The target is a CheW-like domain-containing protein from Shewanella, and the binder is a 125-residue nanobody (VHH). The site consists mainly of β-strands and neighbouring loops, with both hydrophobic and acidic side chains.

Target sequence: MIKSMLTKVINLEPRYLGLISVDMDLDAERIIIMDRISGSILNNTLRPQSGISKTIVSKNYTTLNNIIVGIVDDNMTYNCKFIDGIQAELVDANTVDISQ

Starting nanobody: QVQLQESGGGLVQAGGSLRLSCAASGGRFNFQEMGWFRQAPGKEREFVAASRKNPRNLYYADSVRGRFTISRDNAKNTVYLEMNSLKPEDTAVYYCAARRLISLGLPDEDKYSFWGQGTQVTVSS

Co-folded model of the target and the binder:
Amino acid sequence: MIKSMLTKVINLEPRYLGLISVDMDLDAERIIIMDRISGSILNNTLRPQSGISKTIVSKNYTTLNNIIVGIVDDNMTYNCKFIDGIQAELVDANTVDISQ
Amino acid sequence: QVQLQESGGGLVQAGGSLRLSCAASGGRFNFQEMGWFRQAPGKEREFVAASRKNPRNLYYADSVRGRFTISRDNAKNTVYLEMNSLKPEDTAVYYCAARRLISLGLPDEDKYSFWGQGTQVTVSS
Repeated sequence: MIKSMLTKVINLEPRYLGLISVDMDLDAERIIIMDRISGSILNNTLRPQSGISKTIVSKNYTTLNNIIVGIVDDNMTYNCKFIDGIQAELVDANTVDISQ
Repeated sequence: QVQLQESGGGLVQAGGSLRLSCAASGGRFNFQEMGWFRQAPGKEREFVAASRKNPRNLYYADSVRGRFTISRDNAKNTVYLEMNSLKPEDTAVYYCAARRLISLGLPDEDKYSFWGQGTQVTVSS
């Protein structure tokens, strides 16, 4: 009984997404995530308190190396850093933990 | 629970070659980064090489660059280390390590969450 009701509430079909989890440098104040082909900004947010940024993206990024990840230091102590060719992790939208 | 298992260690003469393998089991993660650290007796553990999912994202310690080659089979969740032109200084326990998080800095052992038990590599004169 309870399992059947939970199954209906939870959605019987998995929904796959991409996850980008970044352990930001201690001095990093902002994370920027971009599609390297289109230039689209996928995330542009301040450092979370945990220091671990989590970004949900299309599952298409889980088989492509098309993500640029960048960190920016708003106090201007350090230059920004960017890395290229990042692939997202495939995750199940029903179970993924995106807390920050 | 995810386990990393190294294999391929052993005894080899200086100038020889070995190939290490590390397979991940017990989970369904594709790790963002897999790599190798080593620890010689009486020394701190040190970074050797790492590979991200993109096969063009490879990193080597200066002491092994040009002699060691890291590669990765994402479908098998396995990372390999081909060690050529081995020297007695390469004698160490070699540890496989992996992480789900992306870092923009140099590999730091404190940032790896998954570790193998290690495999001994001994290079004799």

Numbering is sequential along each chain and follows no antibody scheme. All structures and changes in binding described here come from computation, with none measured experimentally.

Initially, the nanobody's CDR3 lies along the target strand bearing Ser21 and Asp23 and reaches a hydrophobic patch around Val69, Ile71 and Ile83. CDR1 and CDR2 meet the target near Asn65, Gly85 and Gln87. Each candidate carries script-chosen edits to the baseline, meaning the best design so far, and is compared with it.

## Candidate 1: positions 101 and 104

The CDR3 edits p.Leu101Glu and p.Leu104Ile leave predicted binding about the same, and neither is kept. Binder Glu101 still rests against target Ser21 and Ile52 but loses leucine's contact with Asp23. Binder Ile104 stays on the hydrophobic patch, giving up only target Phe82. The surviving packing may explain this tolerance.

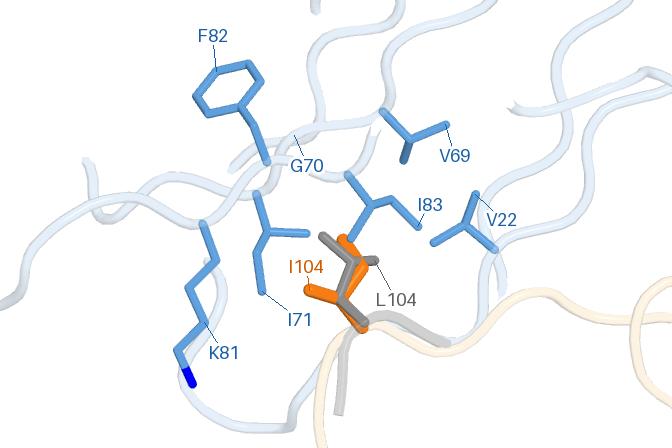
The p.Leu104Ile edit, with the old side chain in gray, the new one in orange and target residues, including Val69, Ile71 and Ile83, in blue. Only one of the repeated predictions is pictured each time, with dashes for its possible hydrogen bonds; a bond that most other predictions lack is treated as absent in the text.

## Candidate 2: position 102

With p.Ile102Thr in CDR3, the nanobody is predicted to bind far more weakly, so the baseline stands. Binder Ile102 pairs its backbone with target Ser21 and Asp23 while packing against Val22 and Ile86. The threonine variant cannot be placed reliably. Its smaller, more polar side chain may give too little support to this strand pairing.

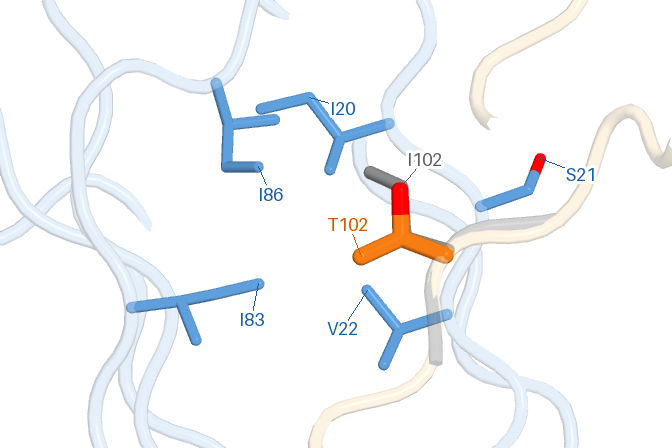
The p.Ile102Thr edit beside target Ser21, Val22 and Ile86.

## Candidate 3: positions 54 and 100

Combining p.Asn54Lys in CDR2 with p.Arg100Gln in CDR3 weakens predicted binding, and both are discarded. Binder Asn54 touches target Asn65 and hydrogen-bonds to the Gly85 backbone, whereas lysine instead forms a salt bridge and hydrogen bond with target Asp84. Neutral Gln100 reaches target Glu89 but cannot retain arginine's salt bridge, and binder Lys53 leaves target Gln87. Either edit could be responsible.

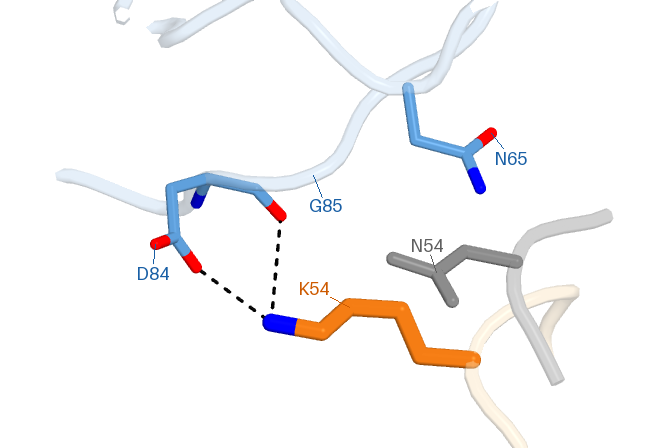
The p.Asn54Lys edit with target Asn65, Asp84 and Gly85.

## Candidate 4: positions 54 and 100

The candidate carrying p.Asn54His and p.Arg100Lys is predicted to bind more weakly and is not retained. Binder His54 lies against target Asn65 and Gly85 without asparagine's hydrogen bond, and Lys100 only grazes target Glu89. Both polar interactions are thus lost, and added CDR3 packing on target Ser21 and Gly70 apparently does not compensate.

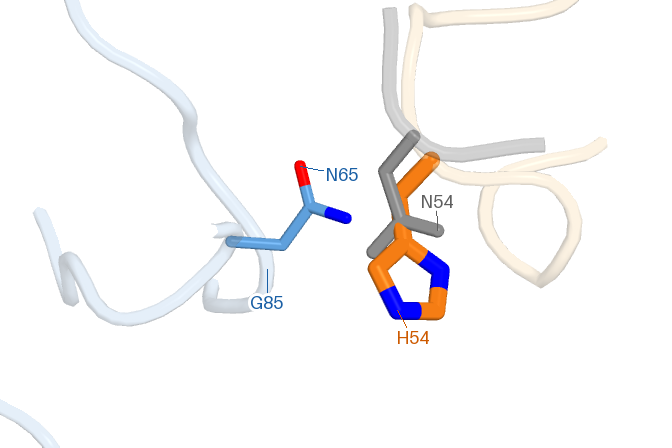
The p.Asn54His edit near target Asn65 and Gly85.

## Candidate 5: positions 52 and 100

Predicted binding is essentially unchanged by p.Arg52Phe in CDR2 together with p.Arg100Lys, so the baseline remains. Binder Phe52 packs against target Ile83 and Ile86, which arginine scarcely reaches, and Lys100 here preserves the salt bridge to target Glu89. Binder Asn57 also gains contacts with target Ile83 and Asp84. Why the fuller interface brings no benefit is unclear.

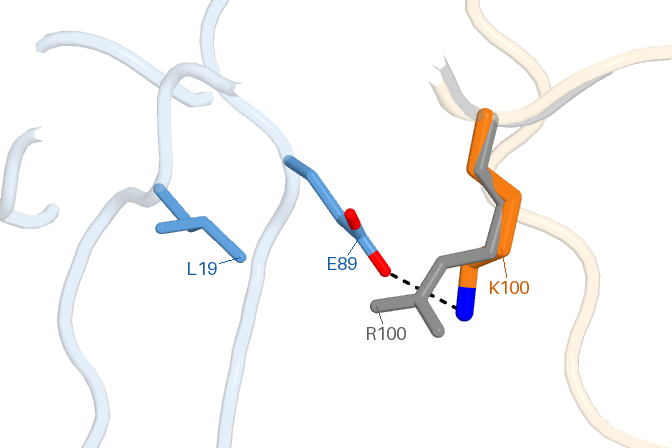
The p.Arg100Lys edit with target Leu19 and Glu89.

## Candidate 6: positions 100 and 111

With p.Arg100Lys and p.Lys111Val in CDR3, the design is predicted to bind more weakly and is set aside. Binder Lys100 again bridges to target Glu89, but the short, uncharged Val111 loses lysine's salt bridge and packing with target Asp23. That loss is the likelier cause, although it is not tested alone. A new contact between binder Asn30 and target Glu89 seems not to offset it.

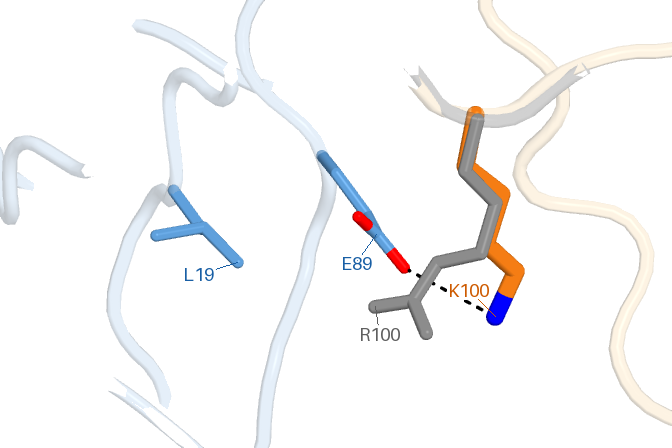
Target Leu19 and Glu89 beside the p.Arg100Lys edit.

## Candidate 7: position 109

The single CDR3 edit p.Glu109Pro gives a design predicted to bind more tightly, which becomes the baseline. Neither residue contacts the target consistently. Elsewhere, binder Asn57 gains a hydrogen bond to the target Asp84 backbone, while binder Leu101 and Ile102 lose packing with target Asp23 and Val22, respectively. These shifts do not clearly explain the gain. Proline may stiffen the loop, or removing a negative charge may suit the acidic site.

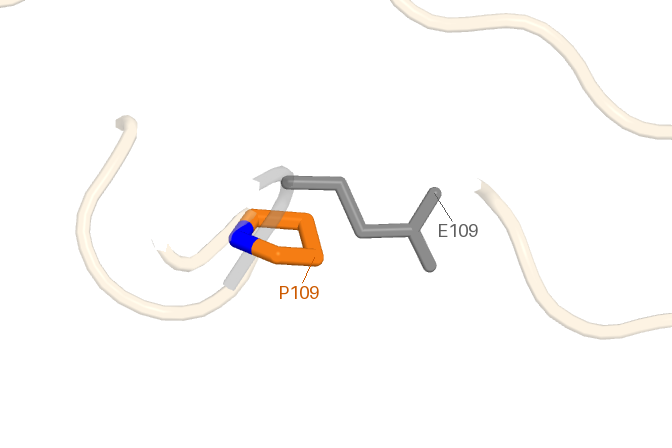
The p.Glu109Pro edit, with no target residue near enough to be drawn.

## Candidate 8: positions 53 and 57

The CDR2 pair p.Lys53Arg and p.Asn57Gly lowers predicted affinity and is not carried forward. Binder Arg53 hydrogen-bonds to target Gln87 where lysine packed against it, while Gly57 loses the bond to the target Asp84 backbone. Packing also shifts elsewhere, with binder Ile102 exchanging target Ile86 for Val22. The missing bond or glycine's flexibility could be the cost, but the edits are not separated.

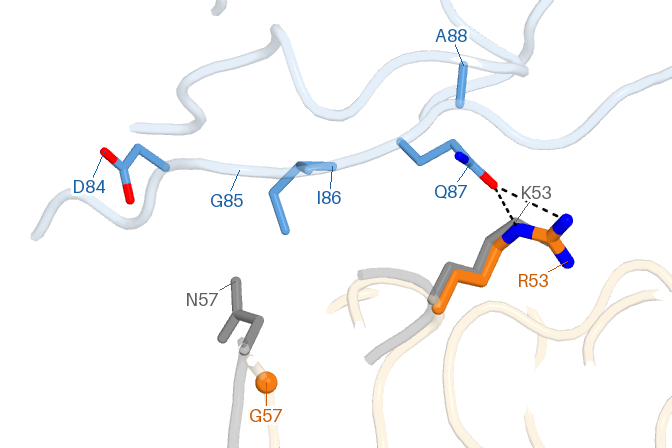
The p.Lys53Arg and p.Asn57Gly edits along target Asp84 to Ala88.

## Candidate 9: position 102

After p.Ile102Trp, the nanobody is predicted to bind much more weakly, and isoleucine stays. No dependable model of the complex emerges. The bulky indole probably cannot fit where isoleucine meets target Ile86 without disturbing the backbone pairing with target Ser21 and Asp23.

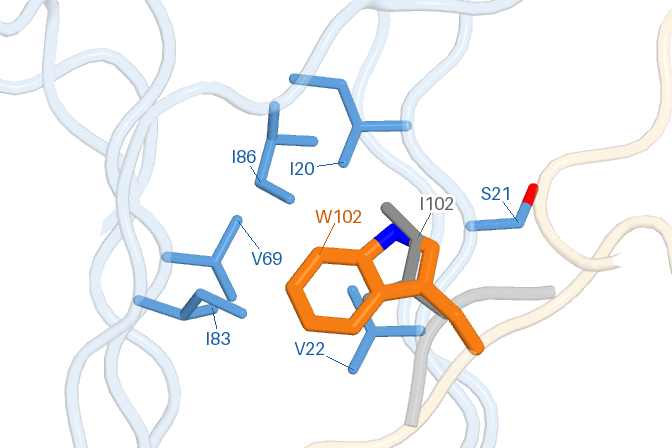
The p.Ile102Trp edit among target Val22, Val69, Ile83 and Ile86.

## Candidate 10: position 54

On its own, p.Asn54Lys causes a large drop in predicted binding and is rejected. Lysine forms a salt bridge with target Asp84 and touches Gly85, but gives up the Gly85 hydrogen bond and the Asn65 contact. Binder Asn57 also loses its bond to the target Asp84 backbone. Together with the histidine variant, this suggests that a short amide bonded to the backbone suits this spot better than a larger or charged group.

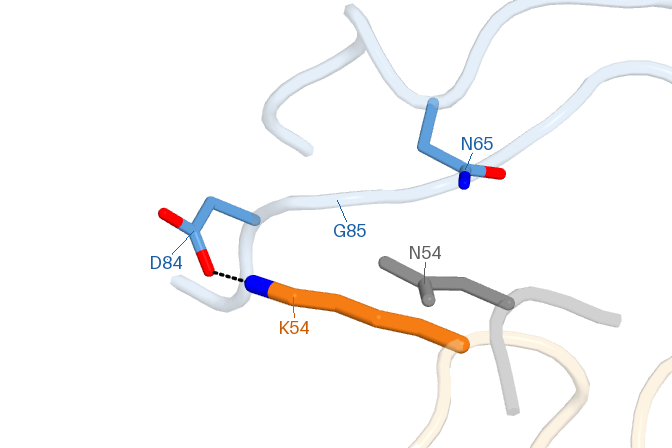
Target Asn65, Asp84 and Gly85 around the p.Asn54Lys edit.

## Candidate 11: positions 28 and 104

A design with p.Arg28Lys in CDR1 and p.Leu104Gln is predicted to bind about as tightly as the baseline, which is retained. Binder position 28 has no lasting target contact in either form. Gln104 keeps target Ile71 and a hydrogen bond to Lys81 but leaves the rest of the patch, touching target Met24 and hydrogen-bonding to Asp23 and Asp25. These polar bonds plausibly balance the lost hydrophobic packing.

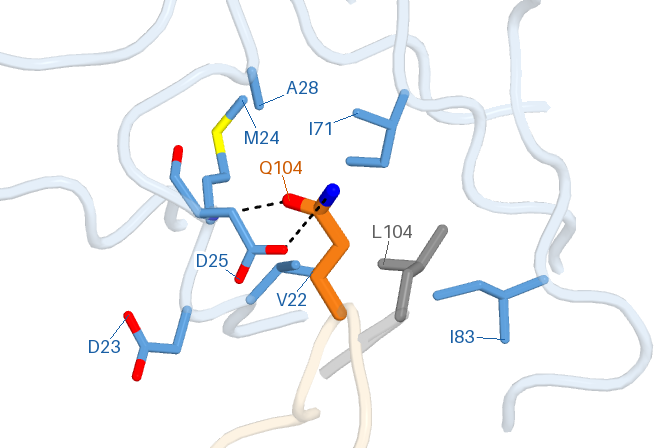
The p.Leu104Gln edit with target Asp23, Met24, Asp25 and Ile71.

## Candidate 12: positions 32 and 52

Much weaker binding is predicted for p.Gln32Glu in CDR1 combined with p.Arg52Gln, and neither is adopted. Binder Gln32 hydrogen-bonds to the target Gln87 backbone. Glutamate, which lacks the amide donor, loses this bond and merely brushes target Ile86, and binder Lys53 also parts from Gln87. Binder position 52 stays marginal to target Ile83 and Ile86, so the contacts point toward position 32.

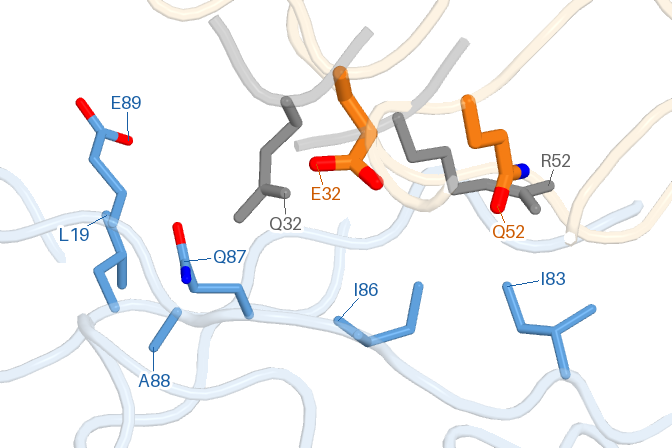
The p.Gln32Glu and p.Arg52Gln edits near target Ile83, Ile86, Gln87 and Glu89.

## Candidate 13: position 32

With p.Gln32Gly alone, the design is predicted to bind far more weakly, and the baseline holds. Glycine has no side chain to reach the target Gln87 backbone, and binder Lys53 again loses its packing there. The repeated pattern suggests that glutamine both supplies a hydrogen bond and steadies the neighbouring CDR2 contact.

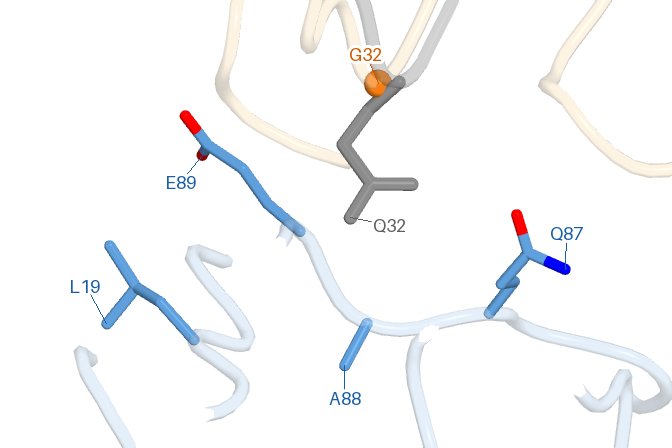
The p.Gln32Gly edit facing target Gln87, Ala88 and Glu89.

## Candidate 14: positions 30 and 102

Predicted affinity falls sharply with p.Asn30His in CDR1 and p.Ile102Ser, so both are dropped. In the baseline, binder Asn30 touches target Glu89 and Ile102 pairs with the target strand, but the candidate's placement is too uncertain to assign contacts. Given the threonine result, small, polar Ser102 is the likely cause, though His30 may contribute.

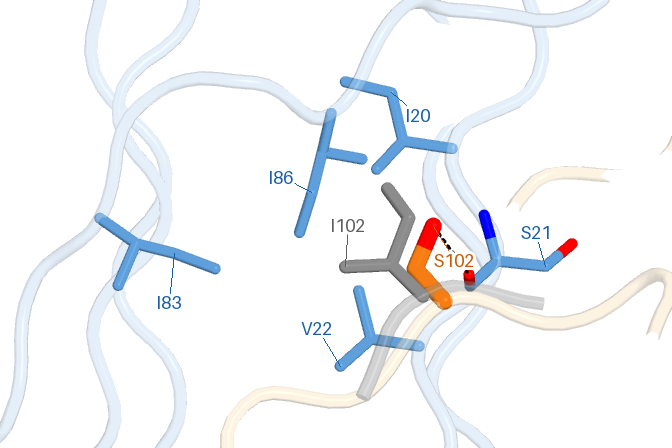
The p.Ile102Ser edit beside target Ser21, Val22 and Ile86.

## Candidate 15: positions 30 and 104

The candidate with p.Asn30Ser and p.Leu104Phe is predicted to bind more tightly and becomes the baseline. Binder Ser30 largely withdraws from target Glu89. Phe104 keeps leucine's packing on target Val69, Ile71, Lys81, Phe82 and Ile83 and adds Gly70, although the backbone hydrogen bond to Lys81 is lost. Binder Arg52 now meets target Ile83, and binder Ile102 regains target Val22. The aromatic ring may cover the patch more fully, but its effect is not isolated.

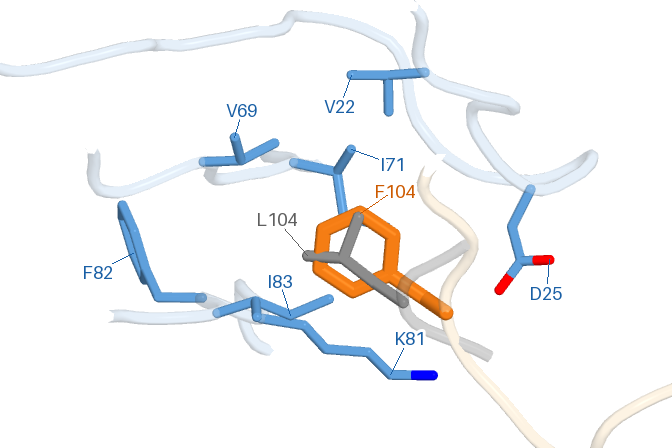
The p.Leu104Phe edit with target Val69, Ile71, Lys81, Phe82 and Ile83.

## Candidate 16: positions 33 and 101

Adding p.Glu33Ala in CDR1 and p.Leu101Ile tightens predicted binding, and both enter the baseline. Binder position 33 makes no regular target contact before or after. Ile101 retains target Ser21 and Ile52 and adds Asp23. Binder Arg99 now forms a salt bridge with target Asp23, while binder Lys111 moves its bridge to target Asp25. Better packing by the branched side chain, removal of a negative charge, or both could account for the gain.

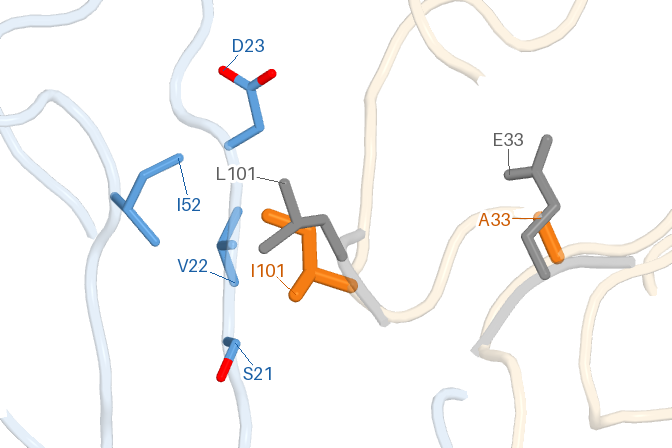
The p.Leu101Ile and p.Glu33Ala edits, with target Ser21, Val22, Asp23 and Ile52.

## Candidate 17: positions 103 and 104

With the CDR3 edits p.Ser103Asn and p.Phe104Leu, the nanobody is predicted to bind more weakly, leaving the baseline in place. Either residue at binder position 103 only skims target Asp23 and Ile83. Leu104 loses the ring's contacts with target Val69 and Phe82, and binder Arg52 no longer packs against target Ile83. This supports a preference for phenylalanine, though again a second edit accompanies the change.

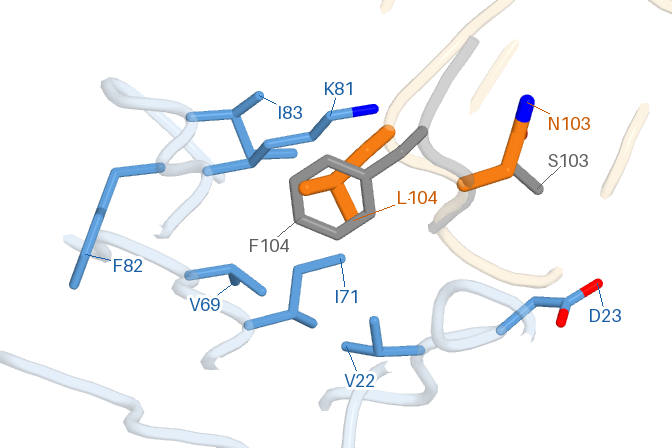
The p.Phe104Leu and p.Ser103Asn edits near target Asp23, Val69, Ile71, Phe82 and Ile83.

## The resulting design and the target's preferences

The best design is candidate 16, which carries p.Asn30Ser, p.Glu33Ala, p.Leu101Ile, p.Leu104Phe and p.Glu109Pro. It is predicted to bind far more tightly than the starting nanobody, and its interface is modelled with confidence.

Final sequence: QVQLQESGGGLVQAGGSLRLSCAASGGRFSFQAMGWFRQAPGKEREFVAASRKNPRNLYYADSVRGRFTISRDNAKNTVYLEMNSLKPEDTAVYYCAARRIISFGLPDPDKYSFWGQGTQVTVSS

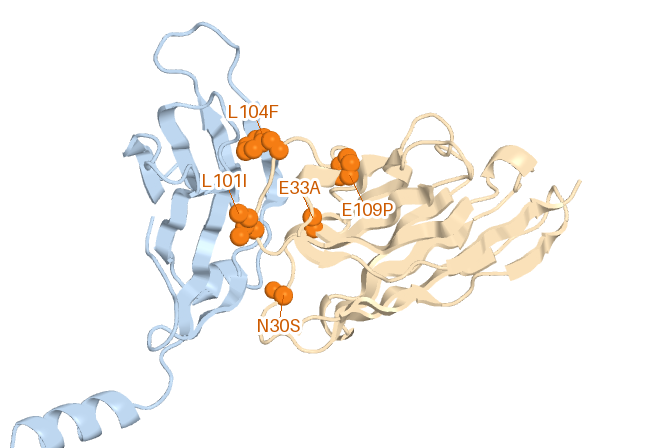
The final complex, with the target in pale blue, the binder in pale orange and side chains that differ from the start as orange spheres.

The predictions favor a CDR3 that pairs with the target strand at Ser21 and Asp23, with isoleucine at binder position 102 packed against target Val22 and Ile86. The best design flanks it with Ile101 and places Phe104 on the hydrophobic patch. Both arrive in paired edits, and position 104 also appears to tolerate isoleucine or glutamine in place of leucine.

Around this core, the predictions favor amides at binder Gln32, Asn54 and, less certainly, Asn57, which bond to the target backbone at Gln87, Gly85 and Asp84, respectively. Positive side chains at binder positions 99, 100 and 111 complement target Asp23, Glu89 and Asp25. Outside the contact surface, Pro109 is favored over glutamate, and Ala33 may be as well.

The edits to avoid, by these predictions, are small polar or very bulky residues at binder position 102, loss of the amide at 32 or 54, and probably removal of the positive charge at 100 or 111. Even on this acidic site, a new salt bridge appears to be a poor exchange for hydrogen bonds to the target backbone.